Side-chain swaps in a nanobody designed against a MafI family immunity protein

The starting design is a 122-residue nanobody (VHH), modelled against a largely helical site on a MafI family immunity protein from Actinomycetes, or possibly one domain of it. All structures and binding effects described here are predicted, and none is measured. Numbering runs sequentially along each chain and follows no antibody scheme.

Target sequence: MNHTQYPQYRSRLIELLNDSPITRAKVIQDVRELIVVGEYDLAFDTLCEWIYEDDLPISTAYHARLQELADEMNAVELVQALLEQVKDPK

Starting nanobody: QVQLVESGGGSAQPGGSLRLSCAVSGSTLRVVLMGWFRQAPGKQRELVARILRVGDRTNYADSVKGRFTISRDNGWNTVYLQSNSLKPEDSAVYYCNVQFLDDDEDSALDYWGQGTQVTVSS

The predicted pose of the binder on its target:
Amino acid sequence: MNHTQYPQYRSRLIELLNDSPITRAKVIQDVRELIVVGEYDLAFDTLCEWIYEDDLPISTAYHARLQELADEMNAVELVQALLEQVKDPK
Amino acid sequence: QVQLVESGGGSAQPGGSLRLSCAVSGSTLRVVLMGWFRQAPGKQRELVARILRVGDRTNYADSVKGRFTISRDNGWNTVYLQSNSLKPEDSAVYYCNVQFLDDDEDSALDYWGQGTQVTVSS
Repeated sequence: MNHTQYPQYRSRLIELLNDSPITRAKVIQDVRELIVVGEYDLAFDTLCEWIYEDDLPISTAYHARLQELADEMNAVELVQALLEQVKDPK
Repeated sequence: QVQLVESGGGSAQPGGSLRLSCAVSGSTLRVVLMGWFRQAPGKQRELVARILRVGDRTNYADSVKGRFTISRDNGWNTVYLQSNSLKPEDSAVYYCNVQFLDDDEDSALDYWGQGTQVTVSS
């Protein structure tokens, strides 16, 4: 939240949410509402937190997309915690 | 049953401080996050601060950043909001909020306290 809001972060967060493994409707709604009002770091934190807490698997590609935003969202440690949940289908 | 009990509200002068507390009981489920929301008359409820279990990460609304500090006890049974440098625009009913992890994703896991009034004189 300490940075100027950027249109590329808004679209990236929407795509991350749509592609996420989250199935809880309340969580999806909460993250979407945060994106809509421009609270991008809170939206990112909420998305990652629930992937972590629900022990939801993510692909290497999805994790890399999270990593691209981690520094700007001040969330490097949170995204690193998700490495344990990376599951590739290969 | 889950109970959330807020305390620490009241009146303050501009520049003053209040410490809000919310005690959580009645559940054995793991807490995912705790937070504080507020609602002033005629306005929508807004997020003030949130603390997330992973890494004790905290998030704040821009309007309170640098002035308010959220924290919790070791057991995730109590969440606090240290509200410093209070302004008249901080006047609102403050609600604590807790989200629990439940295996049944159809369950409502979002719980709210009854609210505590904070009034900062103009």

The site centers on an acidic helix of the target bearing Asp45, Glu49, Trp50, Glu53 and Asp54. The binder's CDR1 meets Glu49, Trp50 and Glu53, while CDR2 covers Asp45 and Glu49 and extends to Leu78. CDR3 runs from Trp50 toward Thr23, Arg24 and Lys26, and framework Leu47 rests on target Leu42. Every swap below is in the binder.

1. Val32→Phe replaces a CDR1 residue that rests against target Glu49, Trp50 and Glu53. Predicted binding suffers relative to the starting design. No reliable pose emerges, possibly because the ring is too large for the space against the helix.

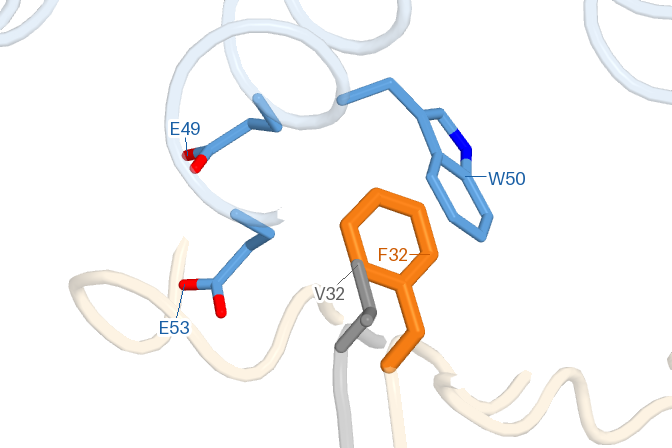
Val32→Phe near target Glu49, Trp50 and Glu53, with the old side chain gray, the new one orange and target residues blue. The close-ups each come from a single predicted structure, whose polar contacts are dashed; the text goes by what most predictions agree on, which may be fewer bonds.

2. Val32→Ile + Arg53→Lys lengthens the same valine and alters a CDR2 residue whose backbone hydrogen-bonds to target Glu49. The predicted outcome for target engagement is a large loss. The complex cannot be modelled with confidence, and although both swaps are conservative, neither can be blamed alone.

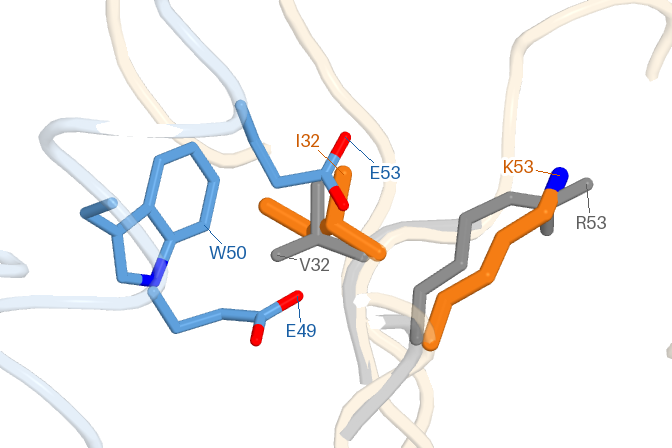
Val32→Ile + Arg53→Lys, overlaid on the earlier pose near target Glu49, Trp50 and Glu53.

3. Val32→Asp puts a charge at that contact with target Glu49, Trp50 and Glu53. The interface is likely far worse than that of the best design so far. The placement is uncertain, and a carboxylate between two glutamates would probably be both repelled and poorly solvated.

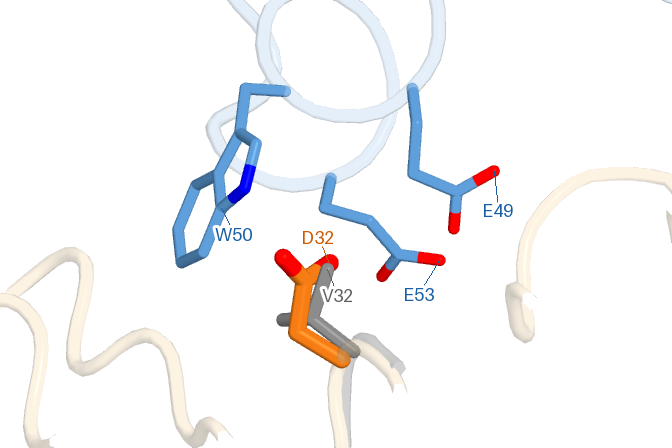
Val32→Asp, overlaid on the earlier pose near target Glu49, Trp50 and Glu53.

4. Asp104→Glu extends a CDR3 residue that only grazes target Arg24. Predicted binding is essentially unaffected, and the swap is not kept. The glutamate stays just as peripheral, while binder Glu105 loses its hydrogen bond to target Thr23 at little apparent cost.

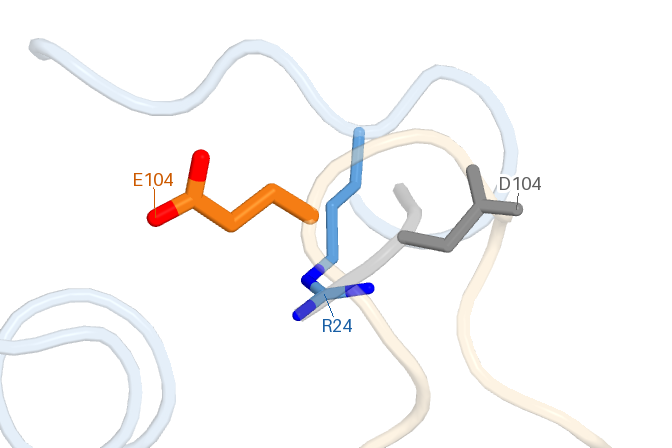
Asp104→Glu near target Arg24.

5. Val32→Pro + Phe100→Trp + Asp104→Ser + Asp110→Asn alters the valine on the helix, two light contacts with target Trp50 and Arg24, and a salt bridge to Lys26, respectively. The computed result is a large loss of engagement. No dependable pose is found. Proline may distort CDR1, but the four effects cannot be separated.

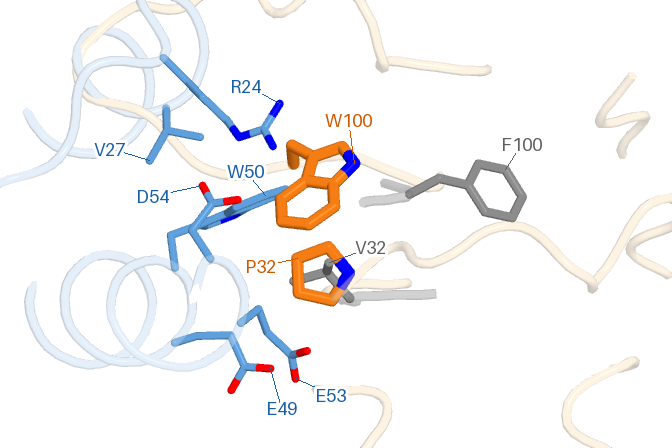
Val32→Pro + Phe100→Trp, overlaid on the earlier pose near target Arg24, Glu49, Trp50 and Glu53.

6. Arg53→Tyr + Arg57→Met removes two CDR2 charges. Arg53 bonds to target Glu49 through its backbone, while Arg57 pairs with Asp45, hydrogen-bonds to the Asn74 backbone and lies against Ala75 and Leu78. The modelled interface is about as good as that of the best design so far, which is retained. The binder docks differently, with Tyr53 brushing target Glu33 and Met57 on Leu42, so the tie does not show that the arginines are dispensable in the original pose.

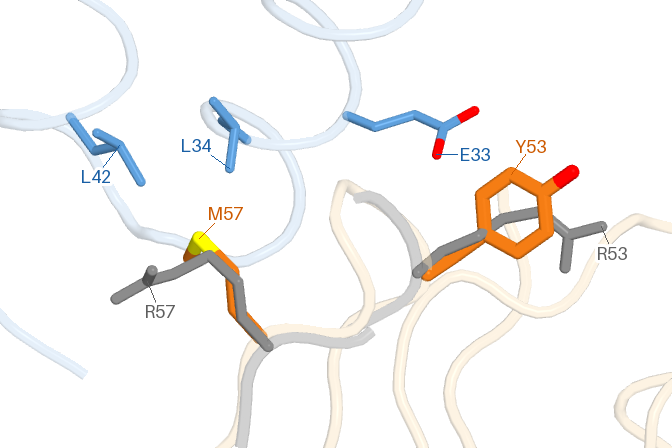
Arg53→Tyr + Arg57→Met near target Glu33, Leu34 and Leu42, with the old binder overlaid on the new pose.

7. Arg30→Lys + Arg53→His changes a CDR1 residue that makes a salt bridge and a backbone hydrogen bond to target Glu53, along with the CDR2 residue bonded to Glu49. Predicted binding improves, and this becomes the best design so far. Lys30 keeps the salt bridge, and His53 keeps its backbone bond while adding a hydrogen bond to Glu53. Binder Arg50 gains contacts with target Asp30 and Leu42, although binder Asp110 loses Lys26. The added bonds may explain the gain, but neither swap is isolated.

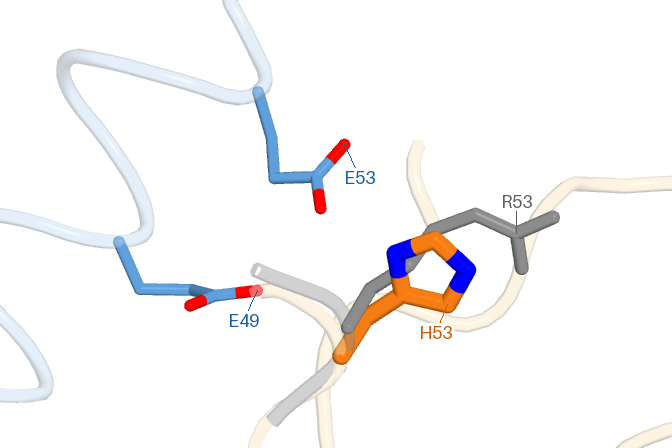
Arg53→His near target Glu49 and Glu53.

8. Val32→Trp places the largest side chain where valine meets target Glu49, Trp50 and Glu53. Engagement is predicted to fall sharply. The binder has no well-defined placement, consistent with too little room here for an aromatic ring.

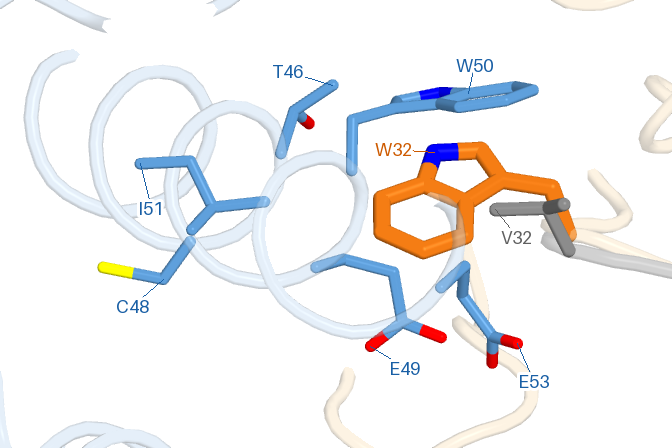
Val32→Trp, overlaid on the earlier pose near target Thr46, Glu49, Trp50 and Glu53.

9. Glu105→Leu replaces a CDR3 residue that hydrogen-bonds to target Thr23 and leans on Arg24. The interface is likely on a par with that of the best design so far, and the swap is dropped. The binder adopts another pose, with Leu105 just reaching target Arg32, and the contacts do not explain the tie.

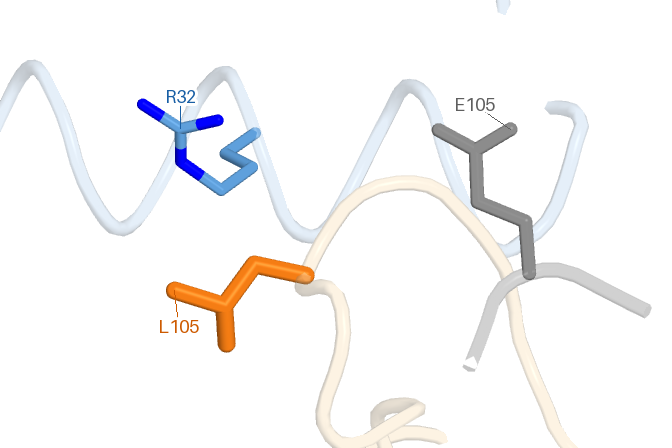
Glu105→Leu near target Arg32, with the old binder overlaid on the new pose.

10. Val32→Thr + Arg50→Ile makes the valine on the helix polar and removes an arginine that contacts target Asp30, Leu42 and Thr46. Predicted binding suffers greatly. No trustworthy pose results. Threonine matches valine in size, so crowding at position 32 is unlikely, but its hydroxyl or the loss of Arg50's polar bonds could be responsible.

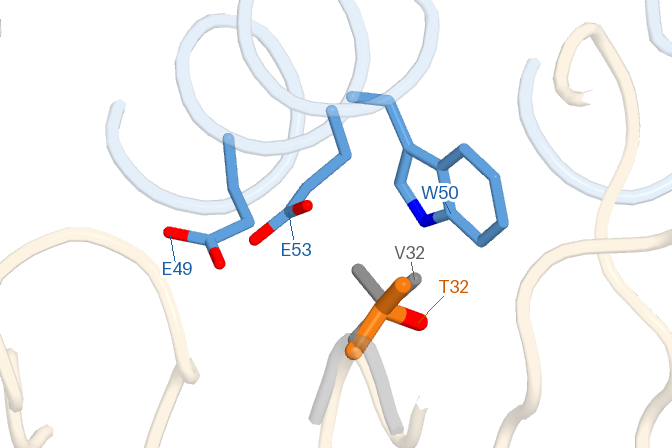
Val32→Thr, overlaid on the earlier pose near target Glu49, Trp50 and Glu53.

11. Arg50→Ser + Leu52→Lys + Arg57→Val + Asp102→Tyr changes the arginines paired with target Asp30 and Asp45, a leucine lying on Asp45 and Glu49, and a residue whose backbone bonds to Arg24. The expected outcome is a large loss. The docking is unresolved, plausibly because two salt bridges are removed at once.

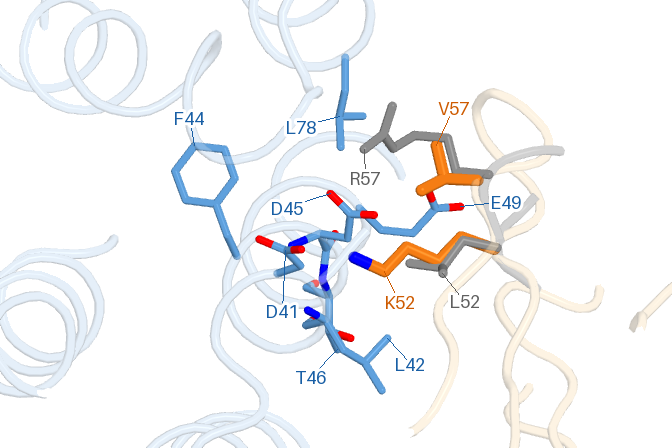
Leu52→Lys + Arg57→Val, overlaid on the earlier pose near target Leu42, Asp45, Glu49 and Leu78.

12. Phe100→Val shrinks a CDR3 residue that is only in glancing contact with target Trp50. The interface is likely worse than that of the best design so far. Valine touches Trp50 just as lightly, and binder Glu105 slips off target Arg24. Direct contacts explain little, though the ring may support the shape of the loop.

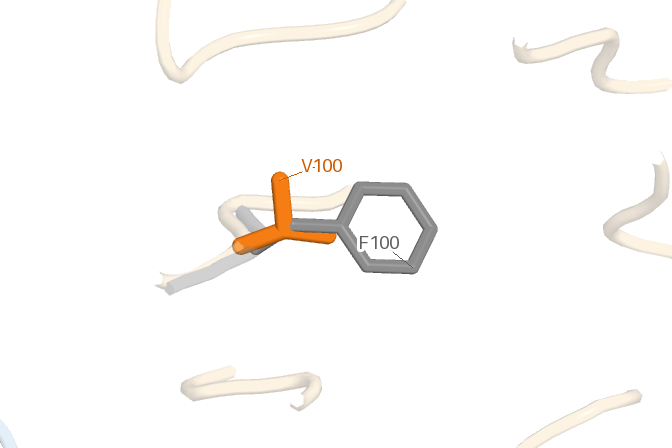
Close-up of Phe100→Val, with no target residue near enough to be drawn.

13. Leu101→Arg replaces a CDR3 leucine lying against target Trp50, Glu53 and Asp54. Predicted binding improves greatly, and the variant becomes the best design so far. Arg101 still rests on Trp50, but also forms a salt bridge with Asp54 and a hydrogen bond to the Glu53 backbone. Arginine probably suits this spot because its long stem preserves the packing while its tip pairs with the acid. This apparently outweighs the proximity of target Arg24 and the loss of binder Arg50's salt bridge to Asp30.

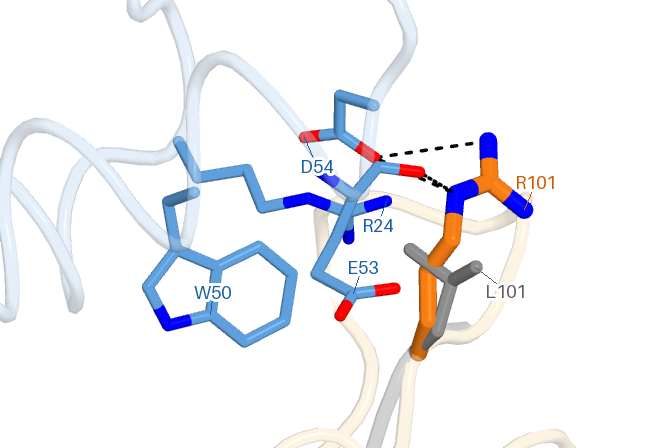
Leu101→Arg among target Arg24, Trp50, Glu53 and Asp54.

14. Val31→Leu + Ala108→Val enlarges two residues, in CDR1 and CDR3, that have no consistent contact with the target. The predicted effect on engagement is a large loss. Val108 settles against target Lys26 and Trp50, and Leu31 grazes Glu53, but binder His53 loses its backbone bond to Glu49 and binder Gln99 its bond to Trp50. The added bulk may displace these other contacts.

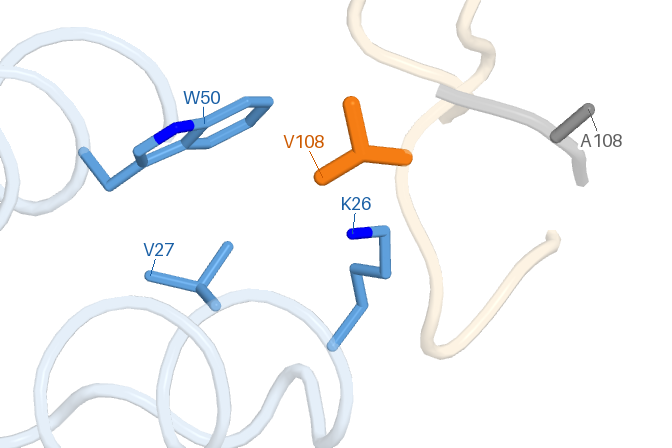
Ala108→Val near target Lys26, Val27 and Trp50, with the old binder overlaid on the new pose.

15. Lys30→Arg + Val32→Asp + Arg57→Ala + Asp102→His alters, in order, the salt bridge to target Glu53, the packing on the helix, the salt bridge to Asp45 and the residue bonded to Arg24. The interface is likely far worse than that of the best design so far. No credible pose is obtained. Val32→Asp alone does the same in variant 3, so the other swaps cannot be judged.

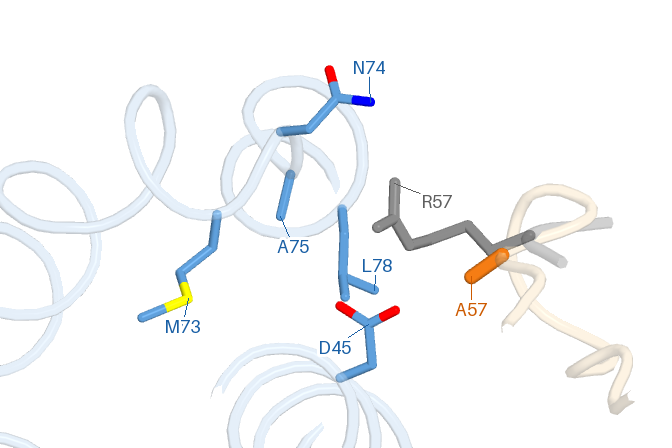
Arg57→Ala, overlaid on the earlier pose near target Asp45, Asn74, Ala75 and Leu78.

16. Val32→Phe + Leu52→Thr + Leu109→Trp + Asp110→Asn changes two residues on the acidic helix, a leucine against target Lys26 and Trp50, and an aspartate close to the like-charged target Asp30. Predicted binding suffers severely. The pose is indeterminate, as with Phe32 alone, and any relief of charge repulsion is masked.

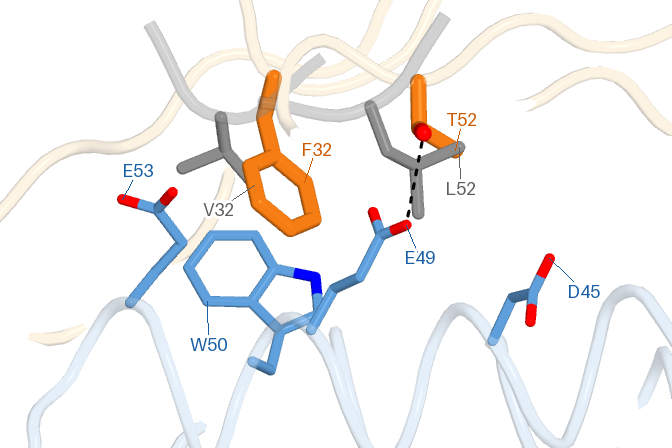
Val32→Phe + Leu52→Thr near target Asp45, Glu49, Trp50 and Glu53.

17. Leu52→Asn + His53→Arg + Gly55→Leu + Ala108→Val changes the leucine on target Asp45 and Glu49, the histidine bonded to Glu49 and Glu53, and two small residues without stable contacts. The predicted outcome is an improvement, making this the best design so far. Asn52 hydrogen-bonds to Glu49, Arg53 pairs with Glu53, Leu55 reaches Glu77 and Leu78, and Val108 again meets Lys26 and Trp50. Binder Arg50 and Arg101 gain salt bridges to Glu49 and Glu53, respectively. Better polar pairing and wider packing probably both contribute. The presence of Val108 here suggests, without proving, that Leu31 is the liability in variant 14.

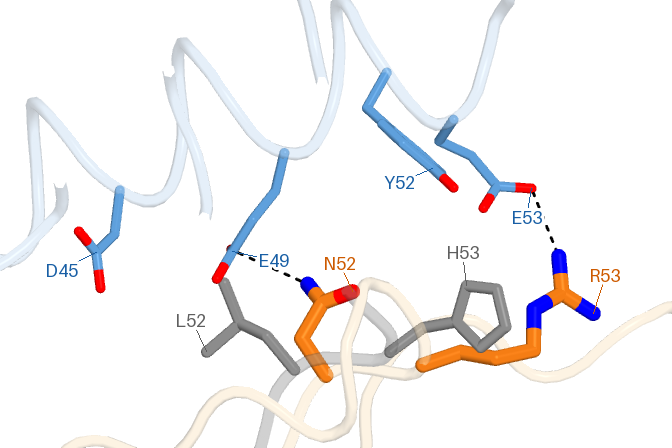
Leu52→Asn + His53→Arg near target Asp45, Glu49, Tyr52 and Glu53.

18. Lys30→Glu reverses the charge of a residue paired with target Glu53. The interface is likely equal to that of the best design so far, and lysine is kept. Glu30 makes no lasting contact, and the lost bridge may matter little because binder Arg53 and Arg101 also pair with Glu53.

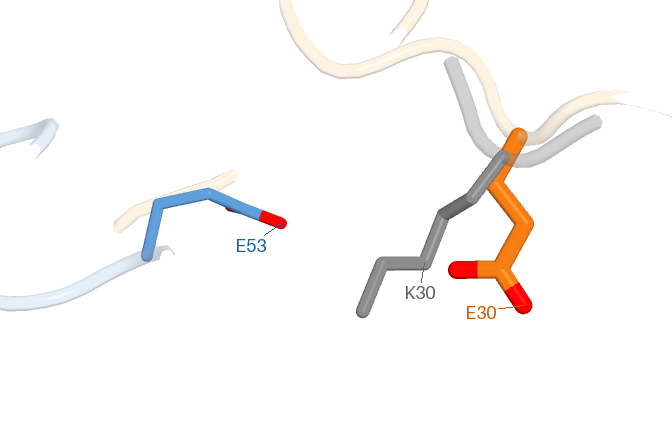
Lys30→Glu near target Glu53.

19. Val54→Lys + Leu55→Tyr replaces the CDR2 residues lying on target Glu49 and Tyr52 and on Glu77 and Leu78, respectively. Predicted binding suffers greatly. Lys54 contacts Tyr52 and forms a salt bridge with target Asp55, but Tyr55 only skims Tyr52. The pose shifts, and binder Leu47, Arg50 and Asn52 lose contacts with Leu42, Thr46 and Glu49. One new ion pair apparently cannot make up for the disturbed fit.

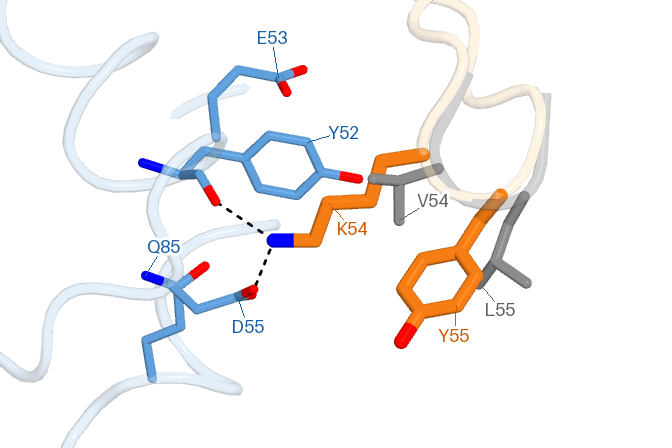
Val54→Lys + Leu55→Tyr near target Tyr52, Glu53 and Asp55, with the old binder overlaid on the new pose.

The best design overall is variant 17, which has a confidently modelled interface and is predicted to bind far better than the start. It carries Arg30→Lys + Leu52→Asn + Gly55→Leu + Leu101→Arg + Ala108→Val, with position 53 restored to arginine.

Final nanobody: QVQLVESGGGSAQPGGSLRLSCAVSGSTLKVVLMGWFRQAPGKQRELVARINRVLDRTNYADSVKGRFTISRDNGWNTVYLQSNSLKPEDSAVYYCNVQFRDDDEDSVLDYWGQGTQVTVSS

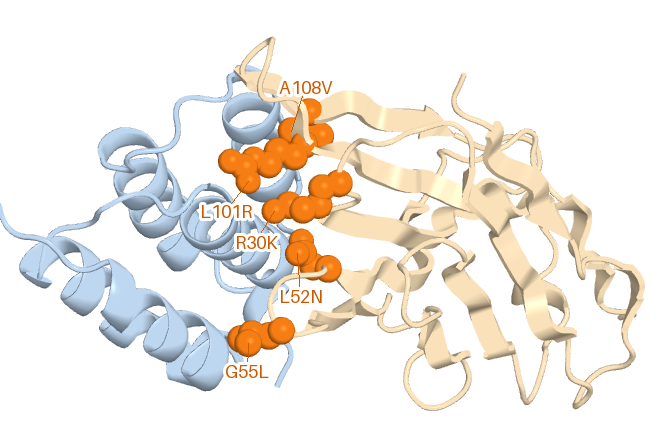
The whole final complex, with the target pale blue, the binder pale orange and side chains that differ from the start as orange spheres.

The predictions favor a binder that meets the target's acidic helix with positive charges and hydrogen-bond donors. The clearest case is arginine at binder position 101, which covers target Trp50 and pairs with Glu53 and Asp54. Binder Arg50, Asn52, Arg53 and Arg57 serve target Glu49, Glu53 and Asp45, although none is tested alone, while the charge at position 30 appears optional. Acidic CDR3 residues complement the target's basic edge at Arg24 and Lys26.

For packing, the predictions favor valine at binder position 32, against target Trp50 and Glu53, since every variant that changes it fares worse. They also favor keeping Phe100 and, less certainly, aliphatic side chains at 54, 55 and 108, against target Tyr52, Leu78 and Trp50, respectively. They argue against an aromatic or acidic residue at 32, removing Arg50 and Arg57 together, enlarging 54 and 55 together and, tentatively, adding bulk at 31.